Shaping a nanobody against a Paenibacillus Bypass of forespore C domain protein

The target was a Bypass of forespore C C-terminal domain-containing protein from Paenibacillus, possibly represented here by a single domain.

Target sequence: MGKRTLFTLTTAIMTGGLLFAMAGYAAFNSPEQIGLQDFIQIHQQQKDKNLAGDSFSAAQLSEFSIAIDATATAEQIQAYSDASFKKLLQPTNERLWFVMINGAPEGILIANDKKPVKMGGKNRSKDLLKLYHSARGLAANDEQVRYVEFEGQGLLLVLSGEAESVFLSQGLASLLQLPEGQVQPREVIAKMKARIAPTSAQQE

The starting design was a nanobody (VHH) of 116 residues: QLQLVESGGGLVQAGGSMRLSCAASGSISDYEMGWHRQAPGKQRELVAAIDDGGTKYDDSVKGRFTISRDNTKNTVYLQMNSLKVEDTAVYYCARYPNDDDDMLYWGQGTQVTVSS

Modelled complex:
Amino acid sequence: MGKRTLFTLTTAIMTGGLLFAMAGYAAFNSPEQIGLQDFIQIHQQQKDKNLAGDSFSAAQLSEFSIAIDATATAEQIQAYSDASFKKLLQPTNERLWFVMINGAPEGILIANDKKPVKMGGKNRSKDLLKLYHSARGLAANDEQVRYVEFEGQGLLLVLSGEAESVFLSQGLASLLQLPEGQVQPREVIAKMKARIAPTSAQQE
Amino acid sequence: QLQLVESGGGLVQAGGSMRLSCAASGSISDYEMGWHRQAPGKQRELVAAIDDGGTKYDDSVKGRFTISRDNTKNTVYLQMNSLKVEDTAVYYCARYPNDDDDMLYWGQGTQVTVSS
């Protein structure tokens, strides 16, 4: 409805006029938009090293983002005996966007409320977006879908009332030796616990 | 979760030198590593990058800056000589993905301020 108007503050005296407000508006790109520009720049700088030199100047962020939760500590996961996956999680100030070119995912971008944090490659983005469509179909809104990493690999958690649905990325399914896609939360918890703790408590 | 921690930033007079370090919590030996910087009101830009095949520099820093690495310490360095006021920026370390399944990681940044 209303268009955002760029406000220009001009120091009328102009004796070294300071355009703090103008510089502030020009400098205040959102963390995810800063990350998108990083994505474009990095991929353009790397095209001299790749045989397929695609232009990334048309890249855009997905219209949605996914809230990121962090897992509990290894000790807390080991001691955990409940079947609920969400109780092992803590909210973060990070979110995930897809980087899209002509409707196709070319990467993922993670940013917190201050800075871009990391970005992922094309295959990771393709796998995660496919998984997201499945997970989002079980959710009433975007905030019911949470992204979680374990040992650098991703899953999606869907929270619908008391129901929890866990969707494993290809990488995490391989790491945990579980099927790709939807899996039972208790199976995921069991596999995470098995990976964290060696069983030899009496060895030194 | 890979972490990158930059250090060595601060205030320096124009013409001076400064060395930045980036300590990684995991191996960097199979990865291209880079330094980027972001000056106030500007887009973040590549400064230097290094991999097994060599180094790459932005034209504005060639001959003044040197990127290097010590894989046994999982650390990347940026030696900055003949510093200019326009080198004032937050400097970020990056580990670039080495395939389409990998992630790029950024450090939190270190401020470099060059005074005239």

All structures and outcomes here were computed, so the verdicts reflect predicted interfaces and not measured affinities. The starting nanobody had no reliably predicted position on the target. Each variant was made from the best design so far, called the parent, and compared with it. Residues are numbered sequentially along each chain, not by an antibody scheme.

1. The first variant had tyrosine in place of Glu32 in the binder's CDR1 loop, with lysine in place of Tyr96 and asparagine in place of Asp101 in CDR3. None of the old residues had dependable contacts. The modelled interface deteriorated, and the changes were dropped. The variant's placement was also uncertain, so no contact or single change could be blamed.

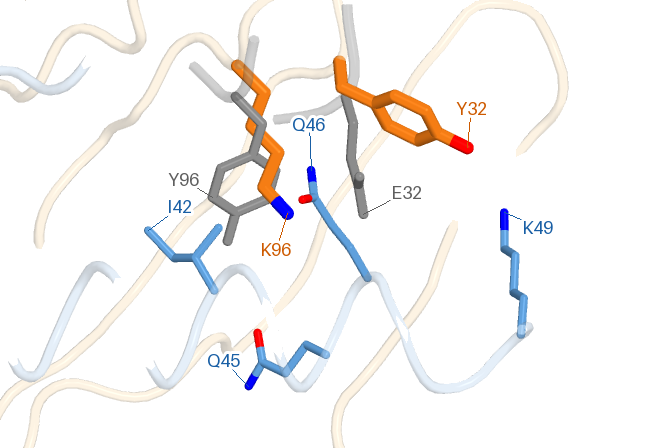
Lysine in place of Tyr96 and tyrosine in place of Glu32, with old side chains gray, new ones orange, and target Ile42, Gln45, Gln46 and Lys49 blue. Dashes in these pictures mark polar contacts in a single prediction; the text counts only contacts that most of the models share.

2. Phenylalanine in place of Tyr96 removed only the hydroxyl from a CDR3 residue with no established partner. The change was predicted to destabilize the complex and was discarded. The nanobody still had no settled position, leaving the hydroxyl's role unexplained.

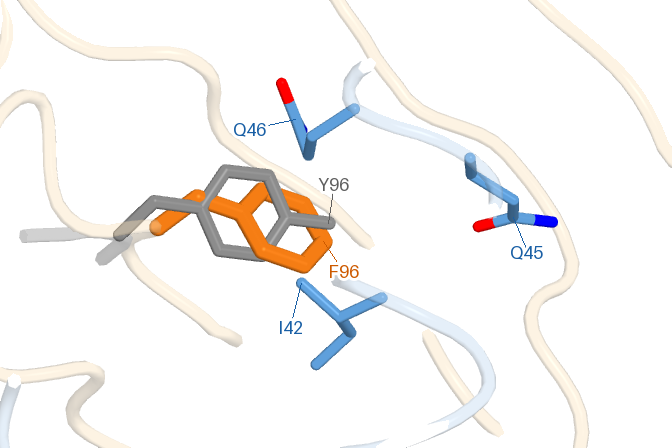
Phenylalanine in place of Tyr96, with target Ile42, Gln45 and Gln46.

3. In CDR1, proline in place of Glu32 exchanged an acidic residue of unknown contacts for one that restricts the backbone. The modelled interface deteriorated, so the starting design remained the parent. Without a trustworthy pose, the effects of charge and loop shape could not be separated.

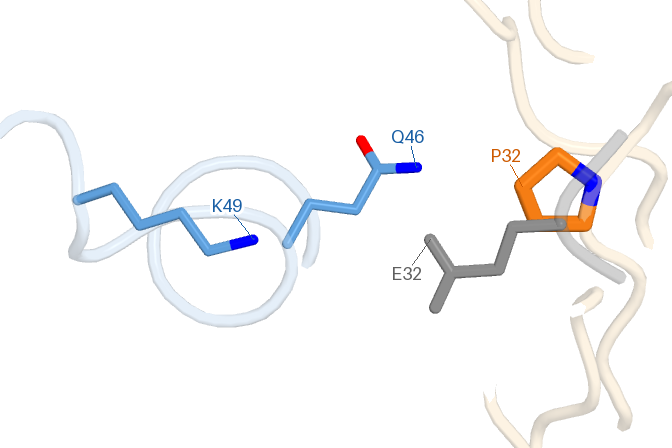
Proline in place of Glu32, with target Gln46 and Lys49.

4. Tyrosine in place of Asp101 put an aromatic ring into a run of aspartates in CDR3, whose contacts were undefined. The modelled interface improved, and this variant became the parent. The nanobody now took a definite position, with Tyr101 against target Asn123 and other CDR3 residues along the target strand containing Met119. A broad ring can rest on an asparagine's flat amide, which may have helped anchor the loop.

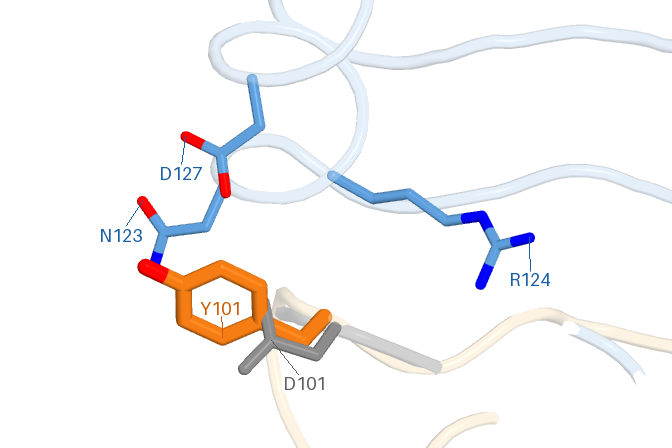
Tyrosine in place of Asp101, with target Asn123, Arg124 and Asp127.

5. Further along CDR3 came tryptophan in place of Leu104. The leucine had nestled against target Ile42 and Met119 and shared a backbone hydrogen bond with Met119. This change was predicted to destabilize the complex greatly, and leucine stayed. The variant could no longer be placed reliably, perhaps because the bulky indole fitted poorly where the two backbones met.

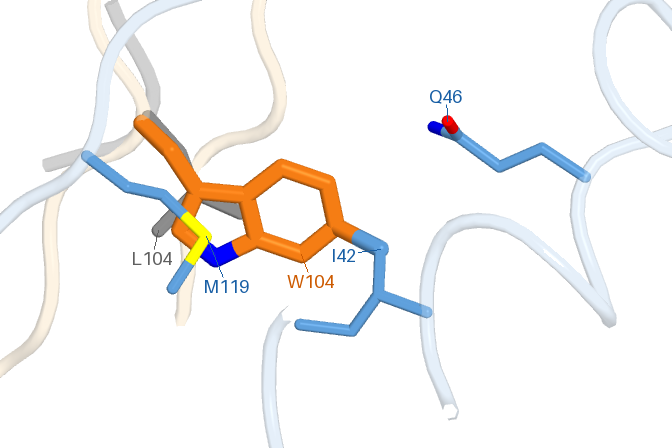
Tryptophan in place of Leu104, with target Ile42, Gln46 and Met119.

6. Glutamate in place of Tyr101 exchanged the ring resting on target Asn123 for a flexible acidic side chain. The modelled interface deteriorated, and tyrosine was retained. As with the original aspartate, the nanobody's position was uncertain. Together, the two acids suggested that an aromatic surface suited this site better than negative charge, despite nearby target Arg124.

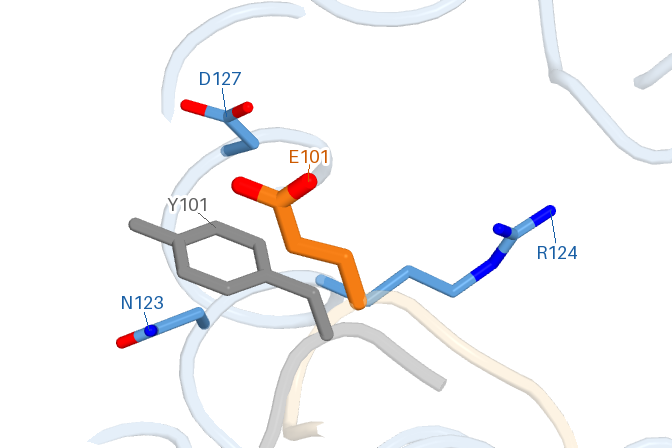
Glutamate in place of Tyr101, with target Asn123, Arg124 and Asp127.

7. Lysine in place of Asp51 reversed a charge in CDR2, where the aspartate had only grazed target Lys49. The change was predicted to stabilize the complex and was carried forward. Lys51 made no persistent contact with the target, so the contacts did not explain the gain. An effect on loop conformation or overall charge was possible.

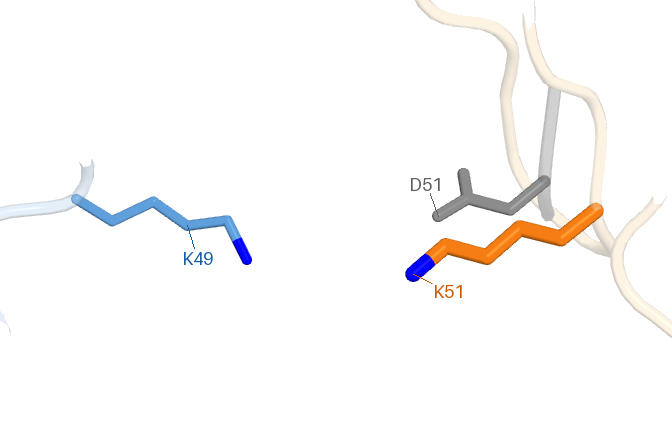
Lysine in place of Asp51, with target Lys49.

8. This variant carried histidine in place of Asp100 in CDR3. The aspartate had lain against target Asn123, its backbone hydrogen-bonded to the backbones of Asn123 and Arg124. The modelled interface deteriorated, leaving the parent unchanged. His100 still touched Asn123, but those bonds were gone, as was a backbone hydrogen bond between binder framework Arg44 and target Gln41. The new side chain may have shifted the loop, and with it the seating of the nanobody.

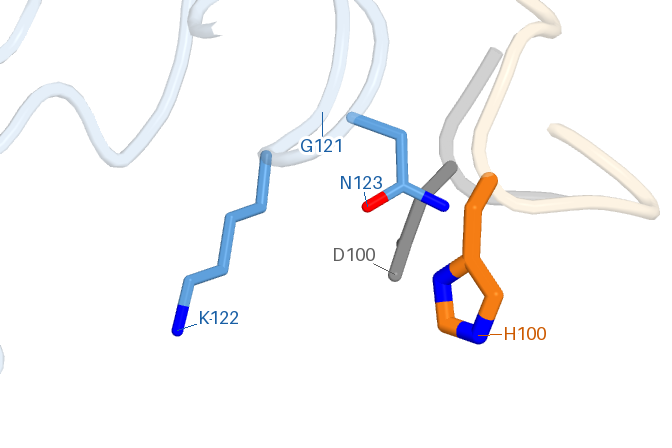
Histidine in place of Asp100, with target Gly121, Lys122 and Asn123.

9. Three CDR3 changes came together: glutamate in place of Asp102, glycine in place of Met103 and serine in place of Tyr105. Asp102 had merely brushed target Met119, Gly120, Gly121 and Arg124. Met103 had fitted against target Ile108, Lys118, Met119, Gly120 and Arg124, and Tyr105 against Lys118. The combination was predicted to destabilize the complex severely and was rejected. No dependable pose remained. Stripping away two large packing side chains was a plausible cause, although no change was tested alone.

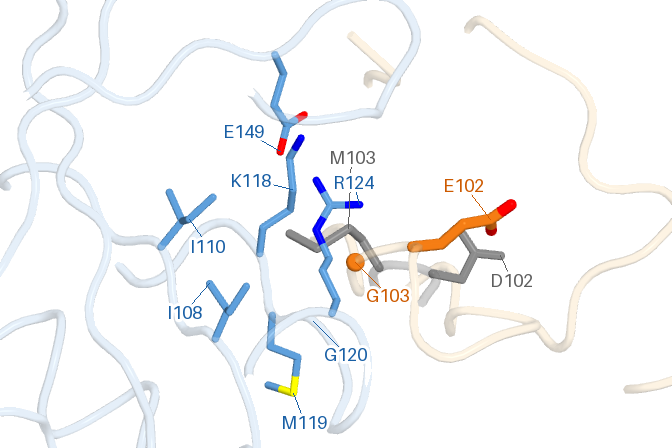
Glycine in place of Met103 and glutamate in place of Asp102, with target residues including Ile108, Lys118, Met119 and Arg124.

10. The same positions received methionine in place of Asp102, leucine in place of Met103 and leucine in place of Tyr105. In the parent, Asp102 skimmed the target, Met103 lay across the strand and reached Ile108, and Tyr105 leaned on Lys118. The modelled interface deteriorated sharply, and the parent was kept. The nanobody again lost its defined position. Hydrophobicity alone seemed insufficient: methionine's unbranched reach, tyrosine's flat ring or aspartate's influence on the loop could each have mattered.

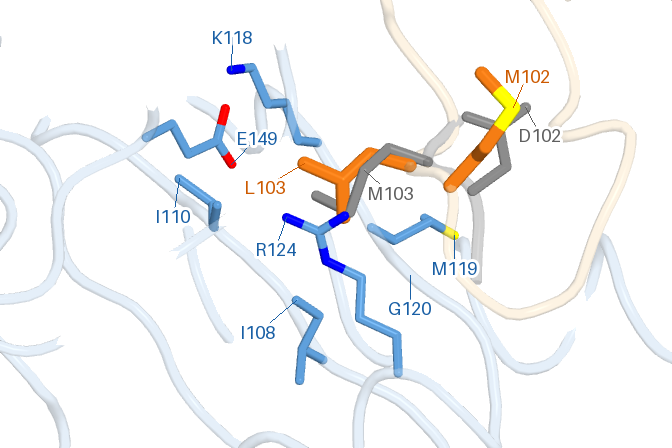
Leucine in place of Met103 and methionine in place of Asp102, with target residues including Ile108, Lys118, Met119 and Arg124.

11. Arginine in place of Ser29 in CDR1 was combined with tyrosine in place of Pro97 and phenylalanine in place of Leu104 in CDR3. Neither Ser29 nor Pro97 had a lasting target contact, while Leu104 touched target Met119 and bonded to its backbone. The modelled interface improved, and all three changes passed into the new parent. Tyr97 lay against target His43, Met119, Gly120 and Gly121 and hydrogen-bonded to the Gly120 backbone. Phe104 kept the backbone bond and touched both Ile42 and Met119, whereas Arg29 found no steady partner. In the binder framework, Trp106 gained packing against target Pro116, and Arg44 lost its packing against target Asp38. Glycines leave the backbone exposed to a ring, so Tyr97 was a plausible contributor, but this variant alone could not apportion the credit.

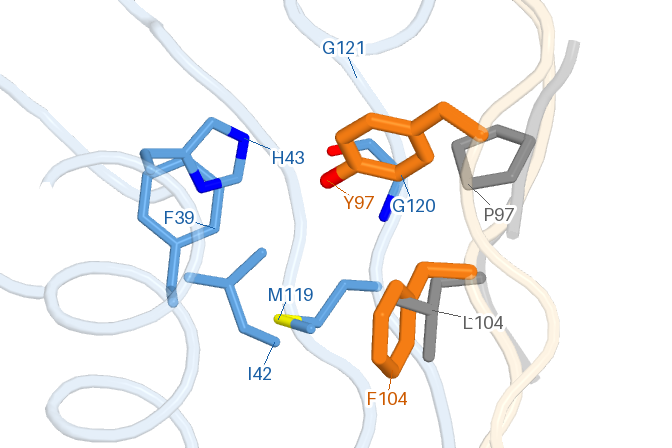
Phenylalanine in place of Leu104 and tyrosine in place of Pro97, with target Phe39, Ile42, His43, Met119, Gly120 and Gly121.

12. Tyrosine in place of Lys56 in CDR2 accompanied proline in place of Tyr96 and tryptophan in place of Met103 in CDR3. Lys56 and Tyr96 had only light contact with target Gln45 and Gln46, respectively, while Met103 occupied its patch around target Ile108 and Met119. Together the changes were predicted to destabilize the complex markedly, and none was kept. Trp103 retained methionine's partners and added target Ile110 and Glu149, but Tyr56 and Pro96 made no sustained contact. Binder Leu46 lost its packing against target Gln45, and binder Trp106 lost both its contact with Pro116 and its backbone bond to Val117. Extra contacts at one position apparently did not offset poorer seating elsewhere.

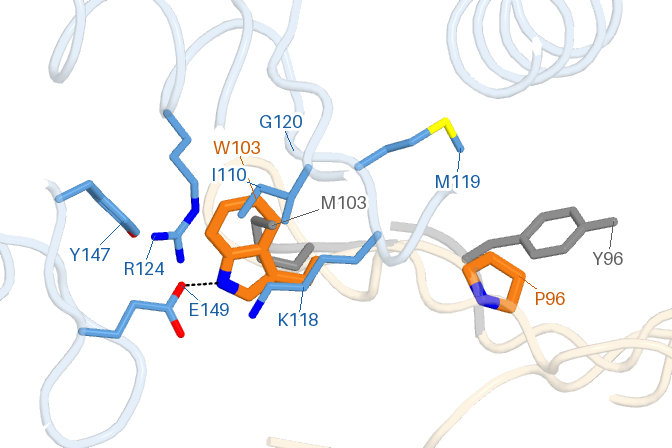
Tryptophan in place of Met103 and proline in place of Tyr96, with target residues including Ile110, Met119, Arg124 and Glu149.

13. Proline in place of Tyr96 was then tried alone, removing a ring that only skirted target Gln46. The modelled interface deteriorated greatly, so Tyr96 stayed. The nanobody had no reliable placement, showing that proline was damaging without the other two changes. Since phenylalanine had also fared worse here in the starting design, tyrosine may have supported the shape of CDR3 through both its hydroxyl and a backbone geometry unavailable to proline.

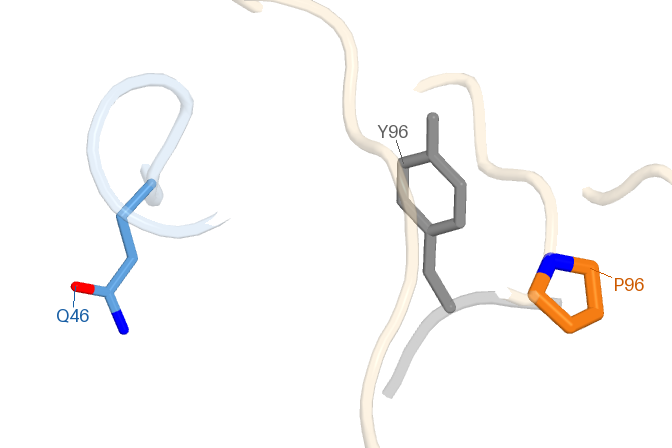
Proline in place of Tyr96, with target Gln46.

14. Tryptophan in place of Phe104 enlarged the CDR3 residue that sat against target Ile42 and Met119 and bonded to the Met119 backbone. The change was predicted to destabilize the complex strongly and was not adopted. Trp104 kept all those interactions, and binder Arg44 even regained packing against target Asp38, so the contacts did not account for the loss. Tryptophan had now fared far worse than both leucine and phenylalanine, suggesting a limit on size or shape.

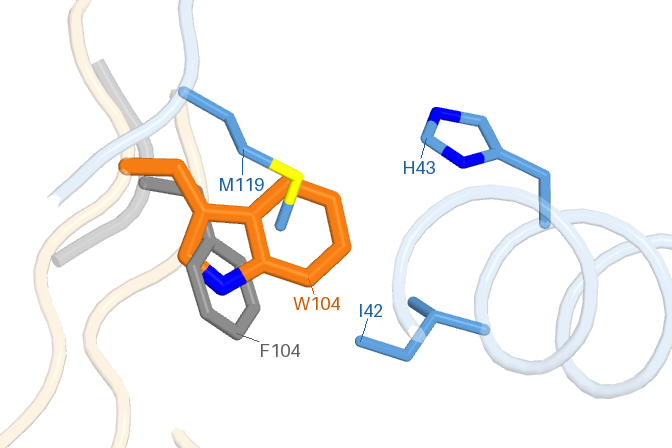
Tryptophan in place of Phe104, with target Ile42, His43 and Met119.

15. Proline in place of Tyr97 restored the starting residue where tyrosine had covered target His43, Met119, Gly120 and Gly121 and bonded to the Gly120 backbone. The modelled interface deteriorated, and the parent stood. Pro97 had no consistent target contact. Because Arg29 and Phe104 were still present, this reversal isolated a contribution from Tyr97, probably through its packing and hydrogen bond.

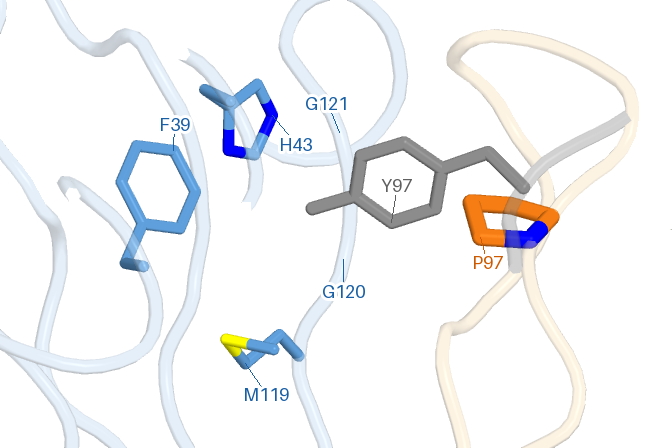
Proline in place of Tyr97, with target Phe39, His43, Met119, Gly120 and Gly121.

The best design overall was variant 11: QLQLVESGGGLVQAGGSMRLSCAASGSIRDYEMGWHRQAPGKQRELVAAIKDGGTKYDDSVKGRFTISRDNTKNTVYLQMNSLKVEDTAVYYCARYYNDDYDMFYWGQGTQVTVSS

It differed from the start by Arg29, Lys51, Tyr97, Tyr101 and Phe104. Its modelled interface had improved greatly over the starting one, although confidence in that interface was only moderate.

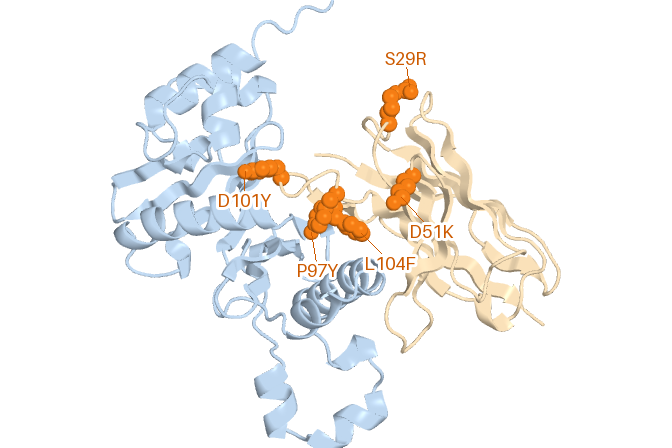
The whole final complex, with the target pale blue, the binder pale orange and the side chains that differ from the start as orange spheres.

The predictions favored a binder that paired its backbone with the target's strand and the start of the following helix: binder Trp106 with target Val117, Phe104 with Met119, and Asp100 with Arg124. Around this pairing, they favored tyrosine at 97 over target Gly120 and Gly121, tyrosine at 101 against target Asn123, and a hydrophobic residue of leucine or phenylalanine size at 104 against target Ile42 and Met119. Flexible Met103 reached target Ile108 and aromatic Tyr105 rested on target Lys118, though both were changed only in combinations. The binder framework also took part, with Arg44 forming a salt bridge to target Asp38, Leu46 touching Gln45, and Gln1 and Gln108 hydrogen-bonding to Lys118 and Lys115, respectively.

Tyrosine at 96 and lysine at 51 were preferred despite little direct contact. The predictions argued against tryptophan at 104, proline at 96 or 97, an acid at 101, histidine at 100, and replacing Asp102, Met103 and Tyr105 together.